Minibinder mutations against an ArpU family transcriptional regulator

The target was an ArpU family transcriptional regulator from Lactobacillus.

Target sequence: MEFTFEGTDQNKAETAKKVRKFLEYDFQNYLNRAGMHRTDLSSPQLDPTGVSSHGGNSAENKMFRLYDYQAKCLAVYQTIMDCEENENKGIRSKSILKLRYLDDLSDSQVEARLHLSGSRYRYKKNRALCEFADRLHKWATINDTNLPDLSVYK

Starting binder sequence: QRFIRFFFRFFIWIIFFFQNNGVEISDTELLIILLLIEFFIRYLEERRRRRRRRRGRRDGRRRREAERNSLQIDWLRDQLRKFSDAYDRRRR

The two are predicted to dock like this:
């Protein structure tokens, strides 16, 4: 069985790899340019409007560019939080991605928190990464911003 | 129009925070959220209606904007259902 079948043609292993790189590097770049930290998105009660306050004195063009990077960060956040979570079916996509990429825990820490073996964690994480790729376009569109297509096809 | 899109994005973010962080929402805050959801749905539907009255084809920008509006309306209707159910439970 190939990684792509039934004409969907998605290469899930390569998609997961591309999403992992995106969440580690591109998302970090968006956060830096938006003046945010990963944990700002997961702990909003202390600073729910702080996303927009970093550049209160900025020039108008700088402010609009800042807002676009904030829109990208929000789209990533919303995509993660939109992922499926159903413990009865063994689907932990939201929890895995939130803990790993928003709460900034290591893979080992997420494994321990969710009580998953290394092999089960790796499988579920790859599934979650592919789900992220499938959902990202919707949230980029809703936020009126541009984000890359992370799905790999063969 | 730019400011309306900014306020809408901020509003979506607030809804996600309330739904995913266990924040206790007062009855007043919940009613305000419901009113804002209805306001944005009506606003987006009116924009969709005005677009339909215009004549034009082969405008990719209009097609992308229509997709965005449709996704936004669908999500807002889902949120309206969720928050309305929560409000009804509290009034008991």
């Amino acid at each position: 069985m190939e990684f792509t079948f039934e004409g969907t043609d998605q290469n899930k292993a390569e998609t997961a790899k591309k999403v992992r790189k995106f969440l580690e590097y591109d998302f970090q770049n968006y956060l830096n340019r938006a003046g945010m930290h990963r944990t700002d998105l997961s702990s909003p009660q202390l600073d729910p409007t702080g996303v927009s306050s970093h550049g209160g004195n900025s020039a108008e063009n700088k402010m609009f560019r800042l807002y676009d990077y904030q829109a990208k960060c929000l789209a990533v956040y919303q995509t993660i939080m939109d992922c499926e979570e159903n413990e009865n079916k063994g689907i932990r996509s939201k929890s895995i991605l939130k803990l790993r990429y928003l709460d900034d825990l290591s893979d080992s820490q997420v494994e321990a928190r969710l009580h998953l073996s290394g092999s089960r964690y790796r499988y579920k994480k790859n599934r979650a990464l592919c789900e992220f790729a499938d959902r990202l376009h919707k949230w980029a569109t809703i936020n009126d911003t541009n984000l890359p297509d992370l799905s790999v096809y063969k | 129009q730019r400011f309306i899109r900014f306020f809408f994005r901020f509003f979506i973010w607030i809804i996600f925070f309330f739904q995913n962080n266990g924040v206790e929402i007062s009855d007043t805050e919940l009613l305000i959220i419901l009113l804002l959801i209805e306001f944005f749905i009506r606003y987006l539907e009116e924009r969709r209606r005005r677009r339909r009255r215009r004549r034009g084809r082969r405008d990719g920008r209009r097609r992308r904007e229509a997709e965005r509006n449709s996704l936004q309306i669908d999500w807002l209707r889902d949120q309206l259902r969720k928050f309305s159910d929560a409000y009804d439970r509290r009034r008991r």

All structures and effects on binding were computational predictions, not measurements.

1. Asn20→Ile/Asn21→Leu/Trp75→Val was made in the starting binder, the first working design. Asn20 (helix 1) had touched target Met81 and hydrogen-bonded to Lys94, loop residue Asn21 had grazed target Ser42 and Pro44, and Trp75 (helix 3) had rested on target Trp139. The mutant's predicted affinity came out far behind the working design's. It could not be placed reliably, perhaps because a hydrogen-bonding amide and a large ring were removed together.

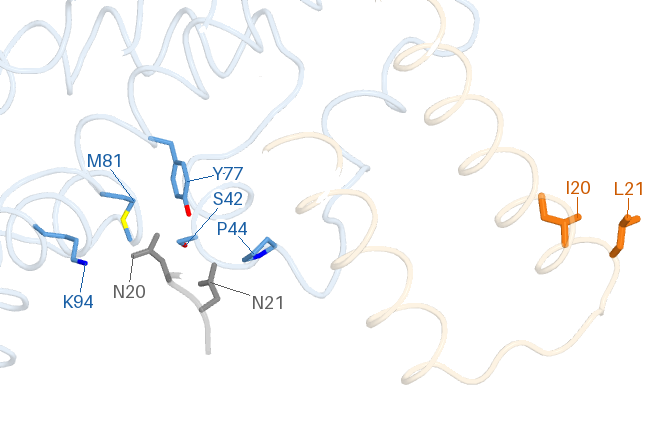
Asn20→Ile/Asn21→Leu overlaid on the earlier pose near target Pro44, Met81 and Lys94, with old side chains gray, new ones orange and target residues blue. The close-ups each come from a single predicted structure, whose polar contacts are dashed; the text goes by what most predictions agree on, which may be fewer bonds.

2. Arg2→Glu/Phe17→Leu/Leu71→Glu changed the residues that met, respectively, target Phe64, Pro44 and the Lys138/Thr141/Ile142 patch. The mutant was expected to bind more weakly than the working design. The pose shifted, although Glu2 kept target Phe64 and Leu17 added Leu46. Glu71 hydrogen-bonded to target Thr141 but left Lys138 and Ile142, so a carboxylate may have been a poor exchange for nonpolar contact.

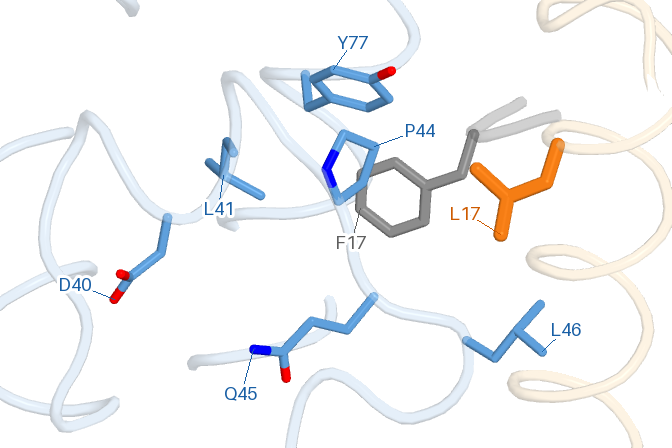
Phe17→Leu near target Pro44 and Leu46.

3. Phe10→Val/Phe16→Glu/Glu67→Gln replaced a ring that brushed target Pro48, a ring set among target Tyr77, Gln78, Met81 and Trp139, and a helix 3 residue touching target Thr141. These mutations lowered predicted binding sharply. No dependable complex emerged. A charge in Phe16's largely hydrophobic site was a plausible cause, though it was not tested alone.

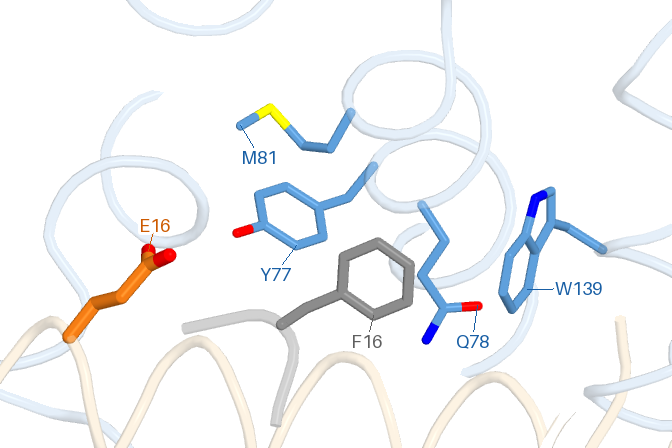
Phe16→Glu overlaid on the earlier pose near target Tyr77, Gln78, Met81 and Trp139.

4. Phe16→Leu/Phe17→Leu/Asn21→Met altered the same Phe16 site and both neighbors of target Pro44. In computed affinity, the mutant trailed the working design. Leu17 and Met21 touched target Pro44, and Leu17 also reached Leu46. However, Leu16 kept only target Tyr77 and Gln78, and binder Asn20 lost its hydrogen bond to Lys94. Leucine probably filled the site less fully than the ring had.

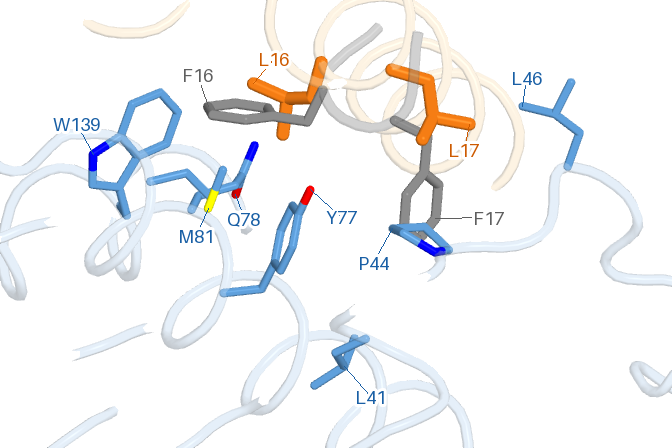
Phe16→Leu/Phe17→Leu near target Pro44, Leu46, Tyr77 and Gln78.

5. Trp75→Met changed only the helix 3 residue lying against target Trp139. Much weaker binding was predicted than for the working design. The mutant had no trustworthy placement, suggesting that a flexible chain could not replace the broad indole. Losing this ring might also have been enough to explain mutant 1.

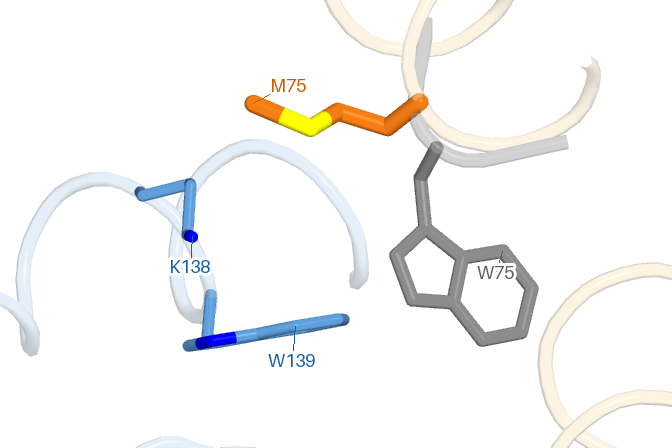
Trp75→Met overlaid on the earlier pose near target Lys138 and Trp139.

6. Phe6→Gln replaced a helix 1 ring that leaned on target Tyr67. Here the mutation raised predicted binding greatly, and the mutant became the working design. Gln6 stayed against target Tyr67 and added a hydrogen bond to Gln70. The amide apparently suited this partly polar surface, which a phenyl ring could only cover.

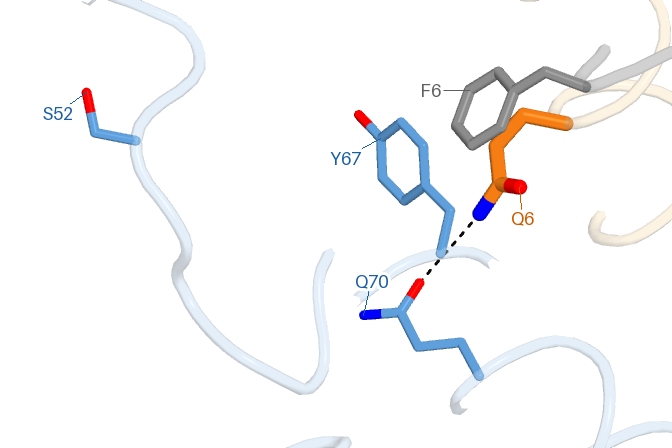
Phe6→Gln near target Tyr67 and Gln70.

7. Arg9→Gln shortened a helix 1 residue that touched target Ala71 and Asn143 and hydrogen-bonded to the latter's backbone. Set against the working design, its modelled affinity fell far behind. Gln9 retained only target Ala71, the pose moved, and binder Trp13 and Asn20 lost hydrogen bonds to the Leu41 backbone and Lys94. In this setting, glutamine seemingly found no polar partner to replace arginine's.

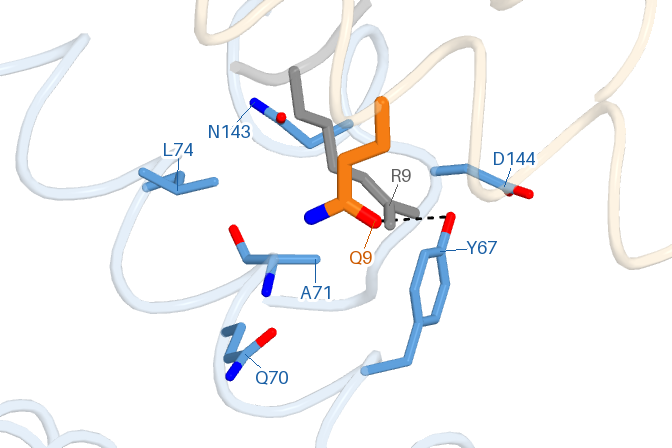
Arg9→Gln near target Ala71 and Asn143.

8. Phe8→Tyr/Phe10→Ser changed two helix 1 rings, the first skimming target Ile142 and the second resting on target Leu46. The mutant was predicted to bind more strongly and became the working design. Tyr8 hydrogen-bonded to the target's Ile142 backbone and lay against Asp144, while Ser10 made no lasting contact. The pose shifted, and binder Arg9 formed a salt bridge with target Asp68. Tyrosine's hydroxyl offered a likely explanation, but neither mutation was tried separately.

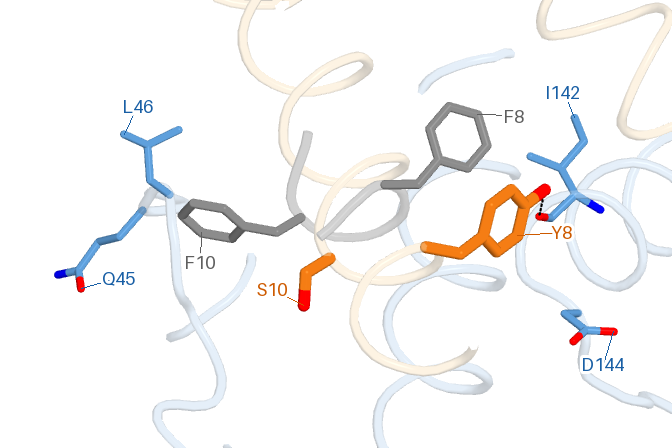
Phe8→Tyr/Phe10→Ser near target Leu46, Ile142 and Asp144.

9. Tyr8→His/Trp13→His/Leu71→Val shrank three residues. Tyr8 had held target Ile142 and Asp144, and Leu71 had covered target Lys138, Thr141 and Ile142. Trp13 (helix 1) had spanned the target's Pro44–Pro48 loop, Leu74 and Tyr77, hydrogen-bonding to the loop backbone. The mutations reduced computed binding. Neither histidine kept the hydrogen bonds, His13 lost both prolines, and Val71 touched only target Thr141. The shorter side chains probably lacked the necessary reach.

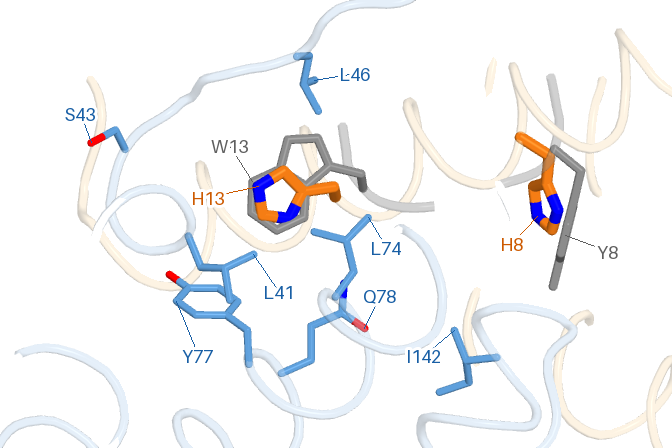
Trp13→His/Tyr8→His near target Leu46, Leu74, Tyr77 and Ile142.

10. Phe16→Met removed only the ring that sat among target Tyr77, Gln78, Met81 and Trp139. Its predicted affinity came out well below the working design's. Met16 kept just target Gln78, and nearby binder Trp13 lost target Pro44 and its hydrogen bond to the Leu46 backbone. Together with the earlier glutamate and leucine mutants, this suggested a need for a rigid, flat side chain.

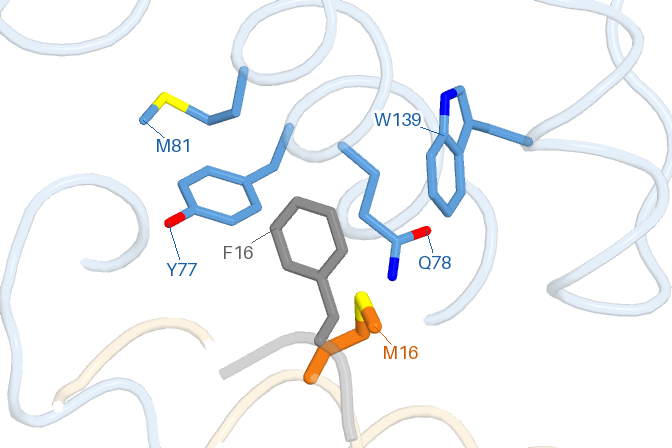
Phe16→Met near target Tyr77, Gln78, Met81 and Trp139.

11. Arg9→Gln/Phe16→His/Asn21→Ala revisited three positions. Arg9 had paired with target Asp68, touched Ala71 and bonded to the Asn143 and Asp144 backbone. Phe16 had occupied its usual site, and Asn21 had grazed target Pro44. Stronger binding was expected, and the mutant became the working design. Gln9 hydrogen-bonded to target Asp68 and the Asp144 backbone, while binder Arg5 gained a salt bridge to Asp68. His16 met target Pro44, Leu74 and Tyr77 and hydrogen-bonded to the Leu41 backbone, and Ala21 settled against Pro44. Unlike in mutant 7, glutamine had polar partners, and histidine preserved a ring, but no single mutation could be credited.

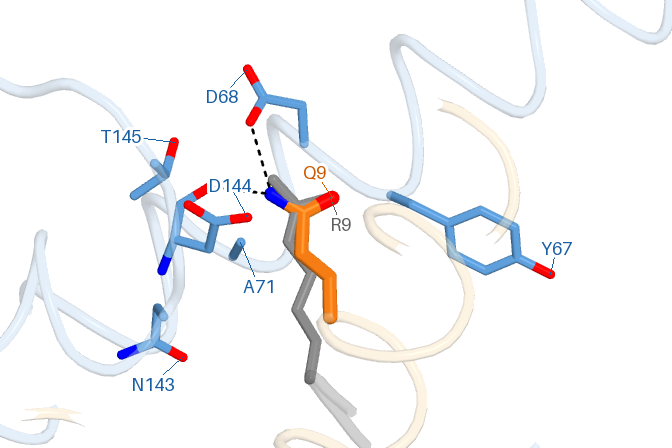
Arg9→Gln near target Asp68, Ala71 and Asp144.

12. Gln9→Gly/Arg68→Gln removed the side chain linking target Asp68, Ala71 and Asp144, and shortened a helix 3 residue hydrogen-bonded to target Thr141. Here predicted binding dropped. Gly9 made no persistent contact, and binder Gln68 touched target Thr141 without the hydrogen bond. The missing polar links probably mattered, and glycine may also have loosened helix 1.

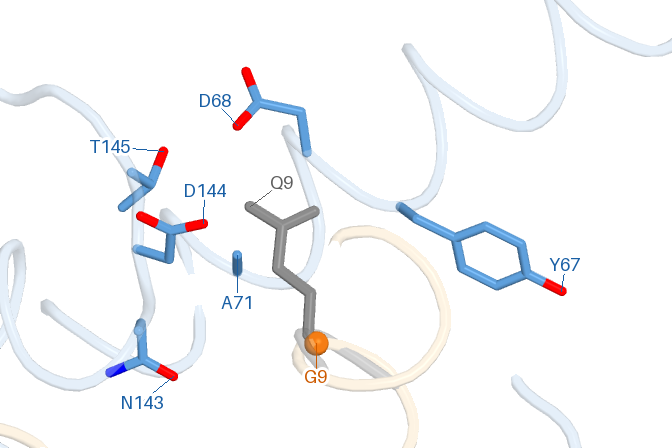
Gln9→Gly near target Asp68, Ala71 and Asp144.

13. Phe17→Trp/Leu71→Arg/Gln72→Asn altered both contacting helices. Phe17 had lain along target Pro44, Gln45 and Leu46, Leu71 had covered target Lys138, Thr141 and Ile142, and Gln72 had hydrogen-bonded to the target's Thr141 backbone. The mutant's computed affinity lagged far behind the working design's. Its position on the target was uncertain, so contacts gave no explanation. Crowding by tryptophan, arginine's charge or asparagine's shorter reach could each have contributed.

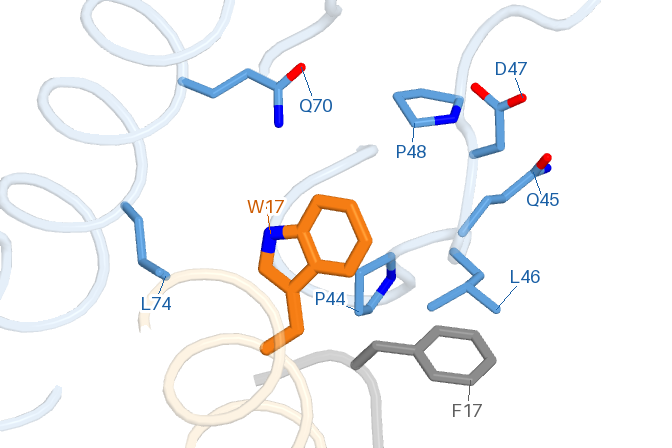
Phe17→Trp overlaid on the earlier pose near target Pro44, Gln45 and Leu46.

14. Ile12→Val/Leu71→Arg trimmed a helix 1 residue only lightly touching target Leu74, Ile142 and Asn143, and again replaced the leucine over target Lys138, Thr141 and Ile142. The mutant was predicted to bind much more weakly than the working design. Again no reliable complex was obtained. Arg71, shared with mutant 13, was the likelier cause, since it put a positive charge near target Lys138 and nonpolar Ile142.

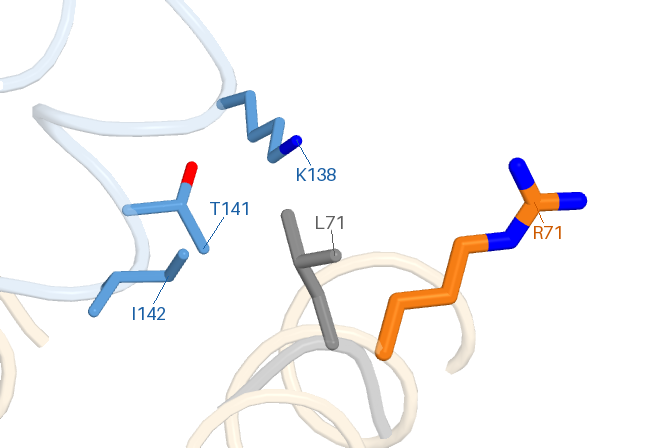
Leu71→Arg overlaid on the earlier pose near target Lys138, Thr141 and Ile142.

15. Phe17→Leu/Arg68→Thr changed the ring along target Pro44, Gln45 and Leu46 and the arginine bonded to target Thr141. These mutations lowered modelled binding. Leu17 kept the same partners, but Thr68 touched target Thr141 without hydrogen-bonding, and binder Tyr8 lost target Asn143. As in mutant 12, a shorter residue 68 may have cost a useful bond, although the smaller residue 17 could also have contributed.

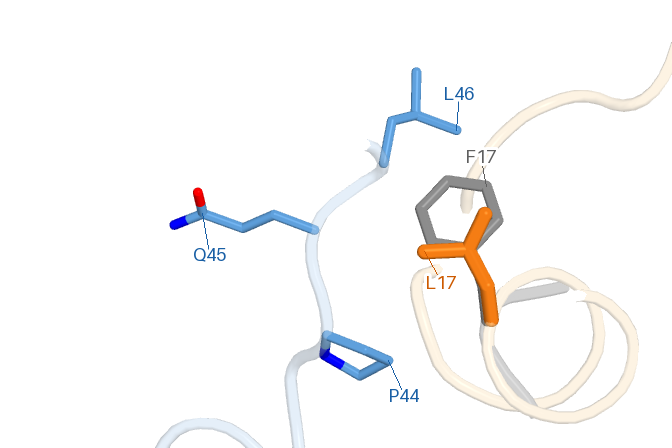
Phe17→Leu near target Pro44, Gln45 and Leu46.

Mutant 11 was the best design overall, carrying Phe6→Gln/Phe8→Tyr/Arg9→Gln/Phe10→Ser/Phe16→His/Asn21→Ala. Its interface was modelled with confidence, and its predicted binding was far stronger than the starting binder's.

Final binder sequence: QRFIRQFYQSFIWIIHFFQNAGVEISDTELLIILLLIEFFIRYLEERRRRRRRRRGRRDGRRRREAERNSLQIDWLRDQLRKFSDAYDRRRR

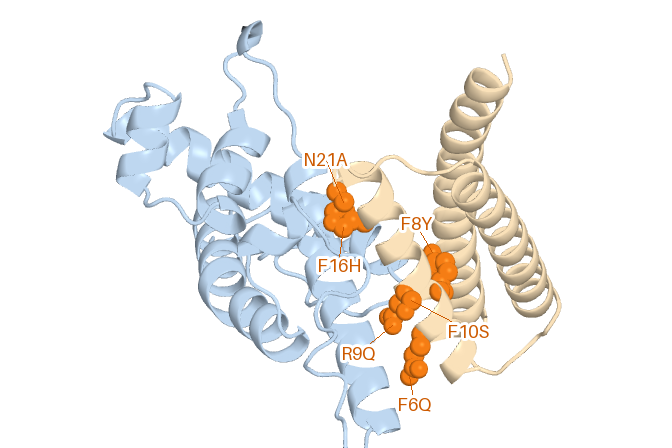
The final complex, with the target pale blue, the binder pale orange and side chains that differ from the start as orange spheres.

The predictions favored polar side chains early in binder helix 1: Arg5 and Gln9 engaging target Asp68 and Asp144, Tyr8 reaching the target's Ile142 backbone, and glutamine at position 6, which finally lay against target Phe64. Gln9 was favored only in combination, where it had hydrogen-bond partners. Further along, they favored rings at 13, 16 and 17, facing the target's Leu41–Leu46 stretch, Leu74 and Tyr77. On helix 3, they favored Trp75 against target Trp139, Leu71 over target Ile142, and Arg68 and Gln72 hydrogen-bonding to target Thr141.

The clearest things to avoid, each tested alone, were methionine in place of the ring at 16 or 75, and Arg9→Gln without polar partners. On the weaker evidence of combined mutations, the predictions also disfavored charge at 71, glutamate or leucine at 16, glycine at 9, and shorter side chains at 8, 13, 17, 68 and 71.